Scientist: The target is an archaeal ribosomal-protein-alanine N-acetyltransferase: MIRKAKMQDLEELCRIEKLCFKRERYSKEFIFHLLESPDIYSFVFEENKRIVGSVIISFHRNTARIISIAVHPSHRKKRIGKKLLDSAEEKAKQSNIRSIVLEVSTENKDAVKFYLSNKYKIAGLIKDYYGAGRDAYRMSKKL

The starting binder is a nanobody, numbered sequentially along its chain: QVQLVESGGGLVQPGRSLRLSCAASGYDLRFHFIAWYRQAPGKQRELVASILDFGLTLYADSVKGRFTISRDNGKNTVYLQMNSLKPEDTAVYYCNVPGSGYWGQGTQVTVSS

Here is the predicted structure of the unmutated complex.
């Protein structure tokens, strides 16, 4: 079940970030900071009263940015990522967003394929985005 | 090699202003979120302001209306303008790229009579 994230979800959001993005993990303080902002939207996938997936996006002017999208490793292949992405895109459309951007590790082939299959395209390469030798693709989709 | 260098701290009286700078070398700040944190003695570090790419700025409630974060991409530098300073703003201020291990060394801000 997809629902809006609540501040009470902070600990579980941090846990999912830690499980999914060891070296690109956002701190609890940063996630708290994001969740307090009216320009930040987040949805969670809840299953059996547990959060097993999340998306965090920011809106500014005509552009949204996917700050984080994460699915618990044991729940992958259930299309949870696509459901979260669709919810974020629908919220963006309702908010007059014209494009969505994101960064993804060039080494994360599954995530790159996931975004490509959802009609995102590679718009650029950012060297050392995640640290020395760890590049990111910037990917984008027009809405 | 990546370096973040904070500057602009000092001792000021309550009600005065300071402008902190975070200059980067070996790293292009245009593509990253940049955050200012502070840590007072005996307290946990707190995030006070961040700037996301495309210019979106976010603030902790304790500093809203008094602090302004901004970016000069031509100088690869992020600023924190701190107005109406209070004694409780006394702390070491750090800049950081959220989601990375890149931190500056910190700059001391002391607000006292």
């Amino acid at each position: 079940m997809i629902r809006k994230a609540k501040m009470q979800d902070l600990e579980e959001l941090c846990r999912i970030e830690k499980l999914c993005f060891k070296r690109e993990r956002y701190s609890k303080e940063f996630i708290f900071h994001l969740l307090e902002s009216p320009d930040i939207y987040s949805f969670v996938f809840e299953e059996n009263k547990r959060i097993v997936g999340s998306v965090i996006i920011s809106f500014h002017r005509n552009t949204a940015r996917i700050i984080s999208i994460a699915v618990h490793p044991s729940h992958r292949k259930k299309r949870i990522g696509k459901k979260l992405l669709d919810s974020a895109e629908e919220k963006a459309k309702q908010s007059n967003i014209r494009s969505i951007v994101l960064e993804v590790s060039t080494e994360n082939k599954d995530a790159v394929k996931f975004y490509l299959s959802n009609k995102y395209k590679i718009a650029g390469l950012i060297k050392d985005y995640y640290g020395a030798g760890r590049d990111a693709y910037r990917m984008s989709k027009k809405l | 090699q990546v370096q973040l260098v904070e500057s602009g701290g000092g001792l000021v009286q309550p009600g005065r202003s300071l402008r902190l700078s975070c200059a980067a070398s070996g790293y292009d700040l245009r593509f990253h979120f940049i955050a200012w944190y502070r840590q007072a003695p005996g307290k946990q570090r707190e995030l006070v302001a961040s700037i996301l790419d495309f210019g979106l700025t976010l603030y902790a409630d304790s500093v809203k209306g008094r602090f302004t974060i901004s970016r000069d991409n031509g100088k690869n530098t992020v600023y924190l303008q701190m107005n109406s300073l209070k004694p409780e703003d006394t702390a070491v201020y750090y800049c950081n790229v959220p989601g990375s291990g890149y931190w500056g060394q910190g700059t001391q801000v002391t607000v006292s009579s």

Where do they meet?

Colleague: The site includes a helical stretch of the target bearing F30 and H33, strands carrying R65 and R138, and loops around Y26 and Y129. The binder reaches it with its CDR loops and some framework. All structures and outcomes here are model predictions, not experimental results.

Scientist: Binder P98, in CDR3, rests against target Y26 and F30. What happens to predicted binding with P98R?

Colleague: It gets much weaker. Arginine reaches the same rings, but its charge probably suits this aromatic patch poorly. Binder S50 also loses its hydrogen bond to target H33.

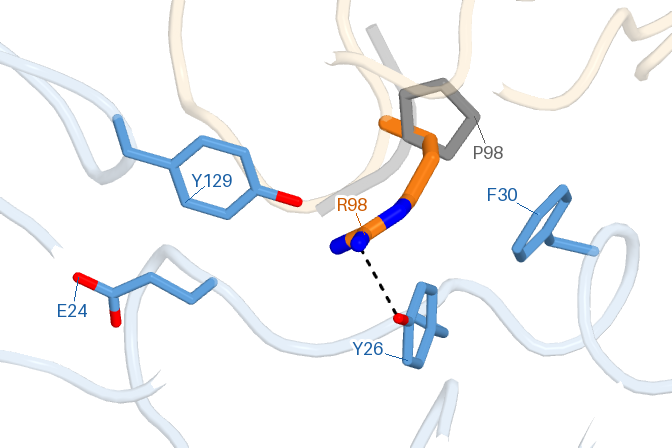
P98R with target E24, Y26, F30 and Y129; in the close-ups, the old side chain is gray, the new one orange and target residues blue. These views use one predicted model apiece and draw its polar contacts as dashes; some don't hold up in repeat predictions, and the text doesn't count them.

Scientist: Binder G55, in CDR2, only grazes target H60. Would G55R loosen the modelled grip?

Colleague: Yes, it loosens. The arginine lands near target R61, so repulsion between positive charges may contribute.

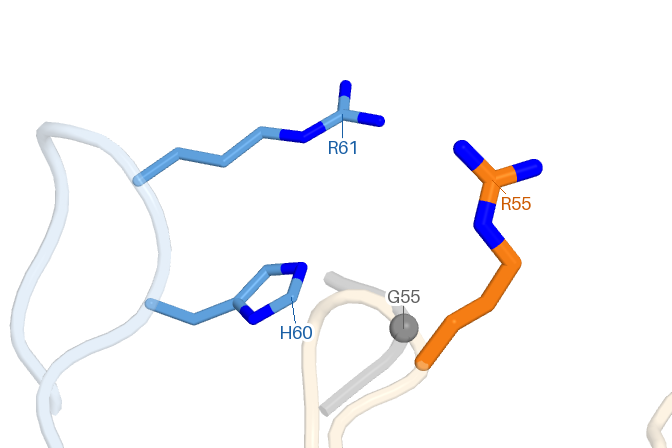
G55R with target H60 and R61.

Scientist: Binder S50, in CDR2, hydrogen-bonds to target H33. Is S50R likely to gain or lose affinity?

Colleague: It is predicted to lose a great deal. The model cannot place this design with confidence, so there are no contacts to interpret. Arginine may simply be too large for serine's space.

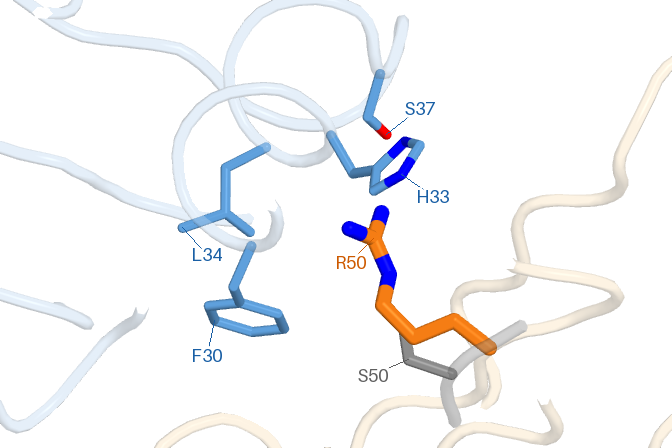
S50R with target F30, H33, L34 and S37.

Scientist: Back at binder G55, beside target H60, is G55N predicted to be the better binder?

Colleague: No, it is predicted worse. Asparagine finds no lasting partner, while binder F54 loses its backbone hydrogen bond to target H60 and binder D53 its salt bridge to target R138. Since neutral and charged replacements both suffer, the loop may depend on glycine's backbone freedom.

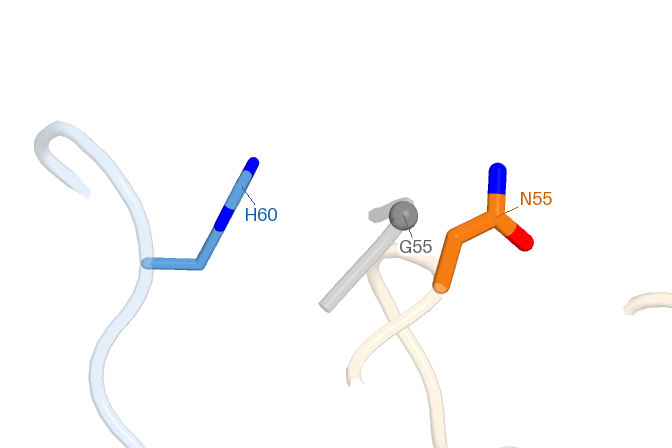
G55N with target H60.

Scientist: Binder F31, in CDR1, lies against target I126 and Y129. How does F31W stack up against the incumbent?

Colleague: Roughly level in predicted binding. Tryptophan keeps those contacts and reaches target R138 too. There seems to be room for a larger ring, but no reward, so F31 stays.

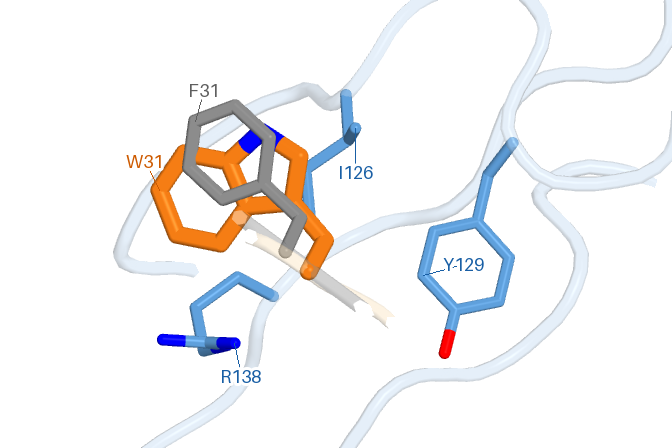
F31W with target I126, Y129 and R138.

Scientist: Binder L58, in CDR2, touches target H33, S37 and I40. What does L58F do to computed binding?

Colleague: It weakens it. The ring trades target I40 for L34, and binder F54 loses its hold on target V101 and its hydrogen bond to H60. The extra bulk may nudge CDR2 out of position.

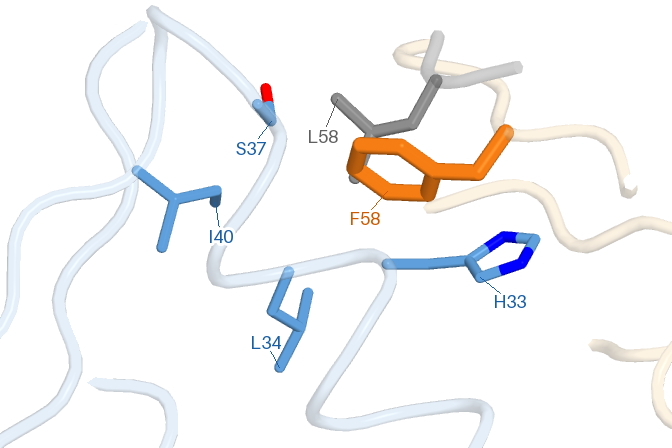
L58F with target H33, L34, S37 and I40.

Scientist: Binder D53, in CDR2, forms salt bridges with target R65 and R138, though it also sits near the negative E103. Would D53Q lose grip?

Colleague: Yes, its predicted grip loosens. Glutamine still touches and hydrogen-bonds to R65, but cannot form salt bridges. Attraction to the arginines apparently outweighs any repulsion from E103.

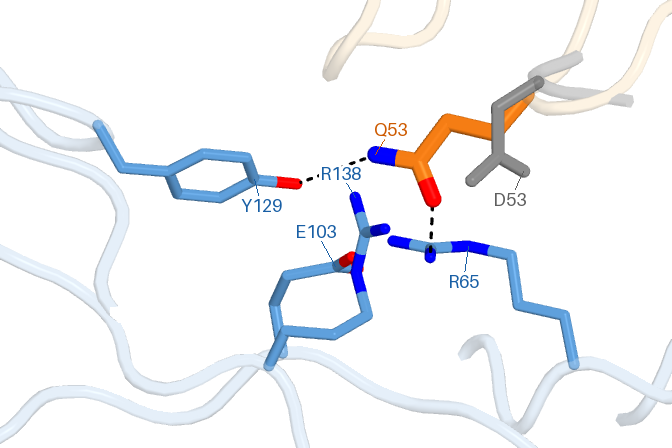
D53Q with target R65, E103, Y129 and R138.

Scientist: Binder F33, in CDR1, nestles among target Y26, F30, R65 and I67. Should we expect F33E to gain or lose affinity?

Colleague: Likely neither; predicted affinity holds. Glutamate gives up Y26 and I67, keeps F30 and forms a salt bridge with R65. The charge pairing plausibly compensates for the lost nonpolar contact. The incumbent keeps F33.

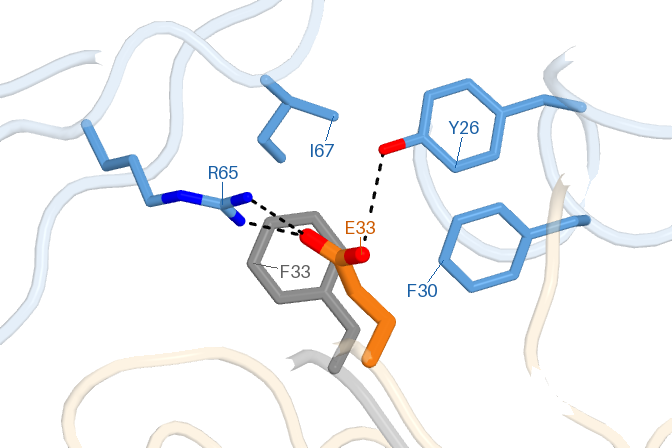
F33E with target Y26, F30, R65 and I67.

Scientist: Returning to binder D53 and its salt bridges with target R65 and R138, is D53E predicted to bind better?

Colleague: No, it is predicted comparable, and D53 stays. Glutamate preserves the salt bridges and remains near target E103. Taken with D53Q, this suggests that negative charge matters more here than side-chain length.

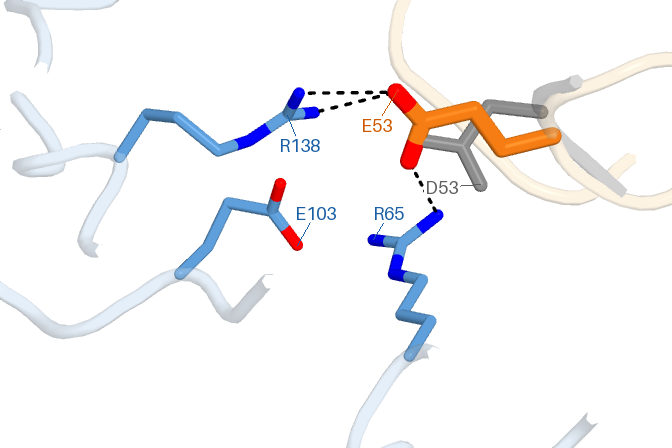
D53E with target R65, E103 and R138.

Scientist: Binder H32, in CDR1, leans on target Y129. Where does H32L stand against the incumbent?

Colleague: Behind it in predicted binding. Leucine still touches Y129, but binder F31 no longer does, and binder L58 loses target S37 and I40. New hydrogen bonds appear elsewhere, so the contacts give no clean explanation.

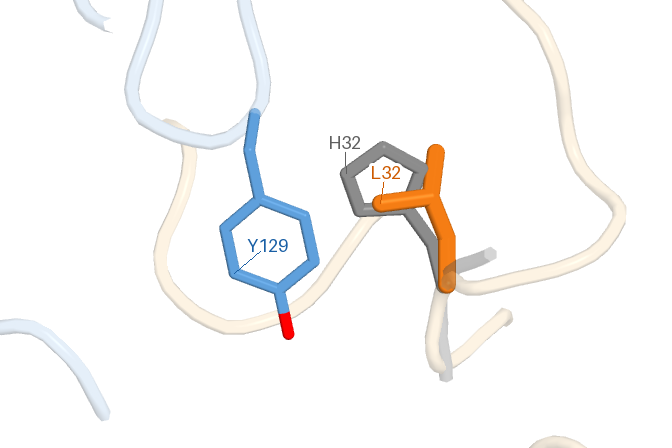
H32L with target Y129.

Scientist: Again at binder P98, against target Y26 and F30, what happens to modelled binding with P98I?

Colleague: It improves, and this design becomes the incumbent. Isoleucine meets the same rings, and its branched, nonpolar side chain probably fits them better than proline or arginine. The surroundings shift too: binder framework residues Y37 and L47 pick up target S27 and E29, respectively. The hydrogen bond from binder S50 to target H33 disappears, so it seems dispensable.

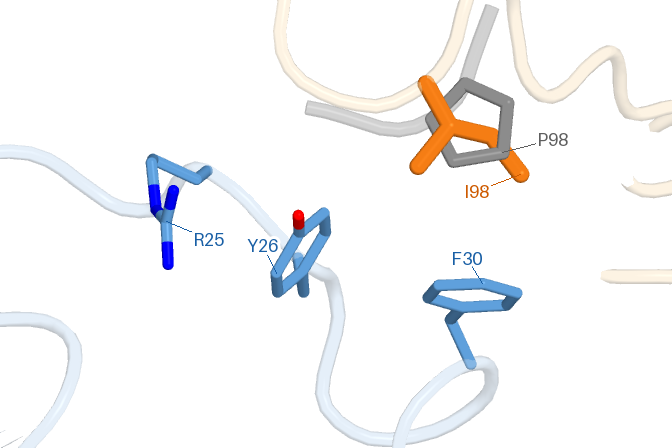
P98I with target R25, Y26 and F30.

Scientist: In this incumbent, binder G99 in CDR3 hydrogen-bonds through its backbone to target R23 and R25. Would adding G99L loosen the grip?

Colleague: No, the predicted grip tightens, and the substitution joins P98I in the incumbent. Those hydrogen bonds give way to leucine's contacts with target E24, R25, Y26 and Y130, and binder F33 regains Y26, which it loses with P98I alone. The side chain probably fills space that glycine leaves empty.

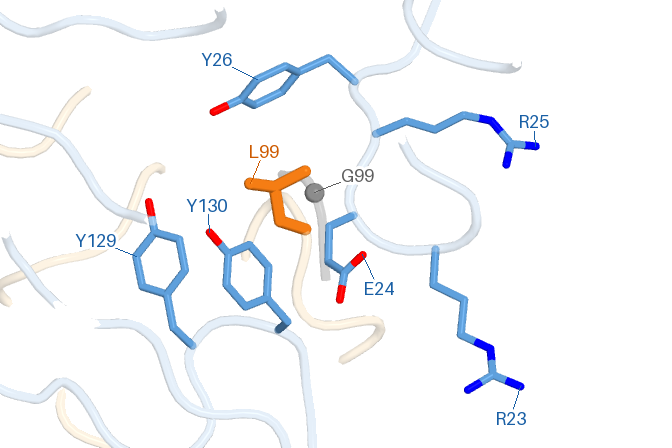
G99L with target R23, E24, R25, Y26, Y129 and Y130.

Scientist: So binder L99 now sits among target E24, R25, Y26 and Y130. Is L99R likely to gain or lose affinity?

Colleague: Neither is expected, so L99 remains. Arginine lies along E24, Y26 and Y130, and hydrogen-bonds to Y26 and the backbone of E24. Unlike position 98, this spot seems to accept either a nonpolar or a charged side chain that fills it.

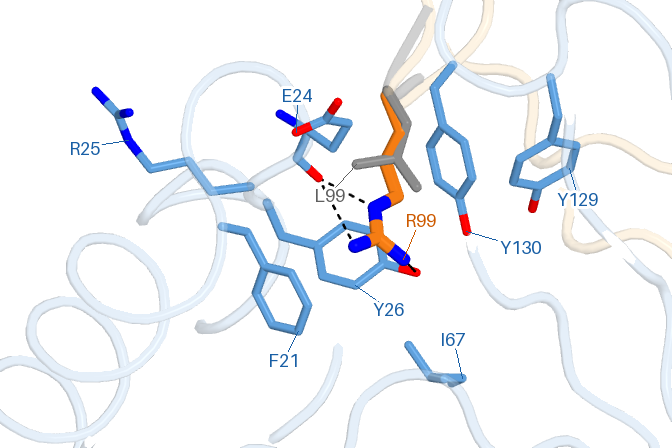
L99R with target F21, E24, R25, Y26, I67, Y129 and Y130.

Scientist: Binder H32 still contacts target Y129. Is H32K predicted to be the better binder?

Colleague: No, it is predicted about equal, and H32 is retained. Lysine touches Y129 and adds target I126. Given the leucine result, a polar group may help here, although these substitutions are made on different incumbents.

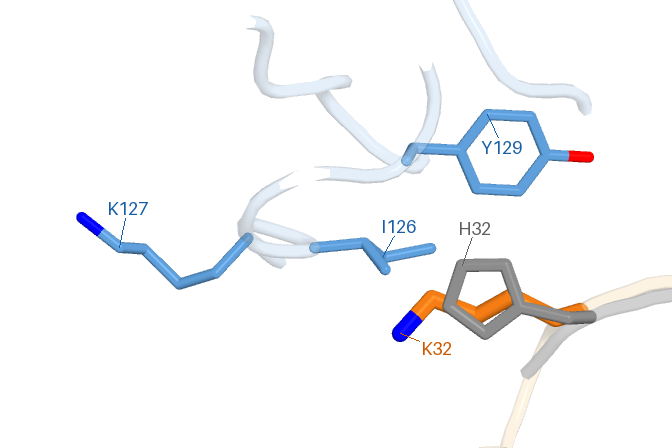
H32K with target I126, K127 and Y129.

Scientist: Binder L58 now rests on target F30, H33 and L34. How does L58W compare with the incumbent?

Colleague: Far behind in predicted binding. Tryptophan touches H33 and hydrogen-bonds to its backbone, but loses F30 and L34. Binder S50 also parts from target F30, and binder F54 from V101. As with phenylalanine, a ring seems too bulky beside this helix.

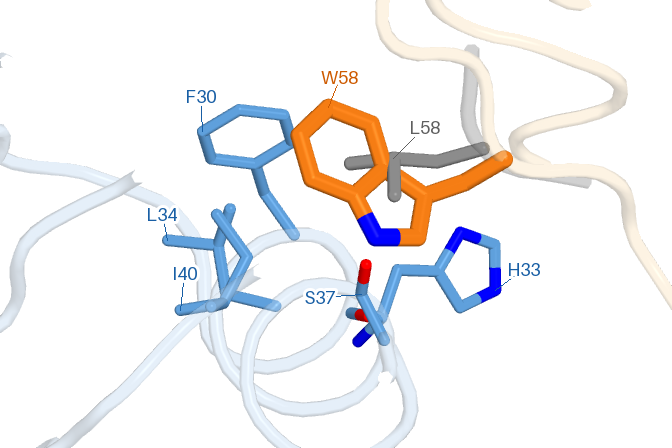
L58W with target F30, H33, L34, S37 and I40.

Scientist: Binder L56, in CDR2, contacts target D39 and I40. What does L56W do to predicted binding?

Colleague: It gets much weaker. Tryptophan keeps those neighbours and adds target S37, while binder S50 loses target F30. Crowding is possible, but these modest changes don't explain so large a drop.

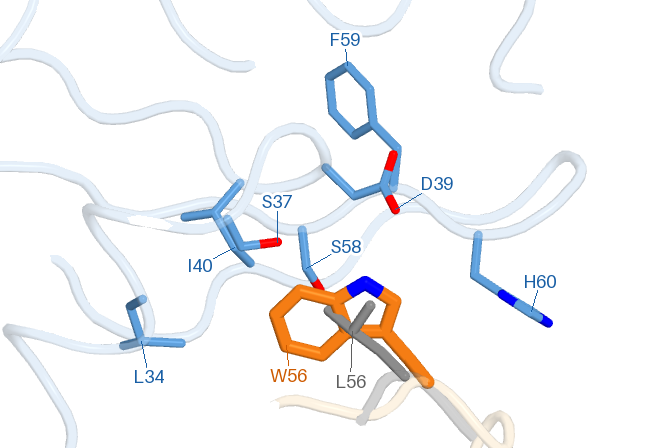
L56W with target L34, S37, D39, I40, S58, F59 and H60.

Scientist: Which design comes out best overall?

Colleague: The one carrying P98I and G99L, which is predicted to bind better than the start and has a confidently modelled interface: QVQLVESGGGLVQPGRSLRLSCAASGYDLRFHFIAWYRQAPGKQRELVASILDFGLTLYADSVKGRFTISRDNGKNTVYLQMNSLKPEDTAVYYCNVILSGYWGQGTQVTVSS

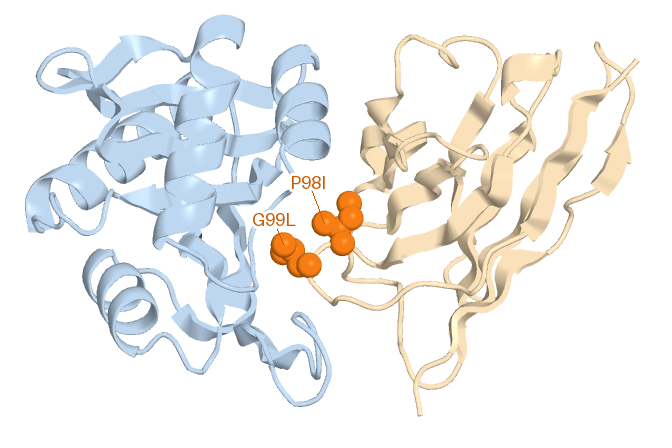
The final complex, with the target pale blue, the binder pale orange and the side chains that differ from the start as orange spheres.

Scientist: What does this target want from a binder?

Colleague: The predictions favor nonpolar cover for target Y26 and F30, with isoleucine at binder 98 and a substantial side chain, leucine or arginine, at 99 reaching toward target Y130. Binder F33 shares that patch, though glutamate paired with target R65 serves about as well.

They also favor an acid at binder 53, facing target R65 and R138, glycine at 55, and leucines at 56 and 58. Near target I126 and Y129, binder 31 accepts phenylalanine or tryptophan, and 32 histidine or lysine. Binder L47 and F54 also carry contacts, but no substitution tests them.

They disfavor arginine at binder 50 or 98, arginine or asparagine at 55, leucine at 32, removing the charge at 53, tryptophan at 56, and either phenylalanine or tryptophan at 58.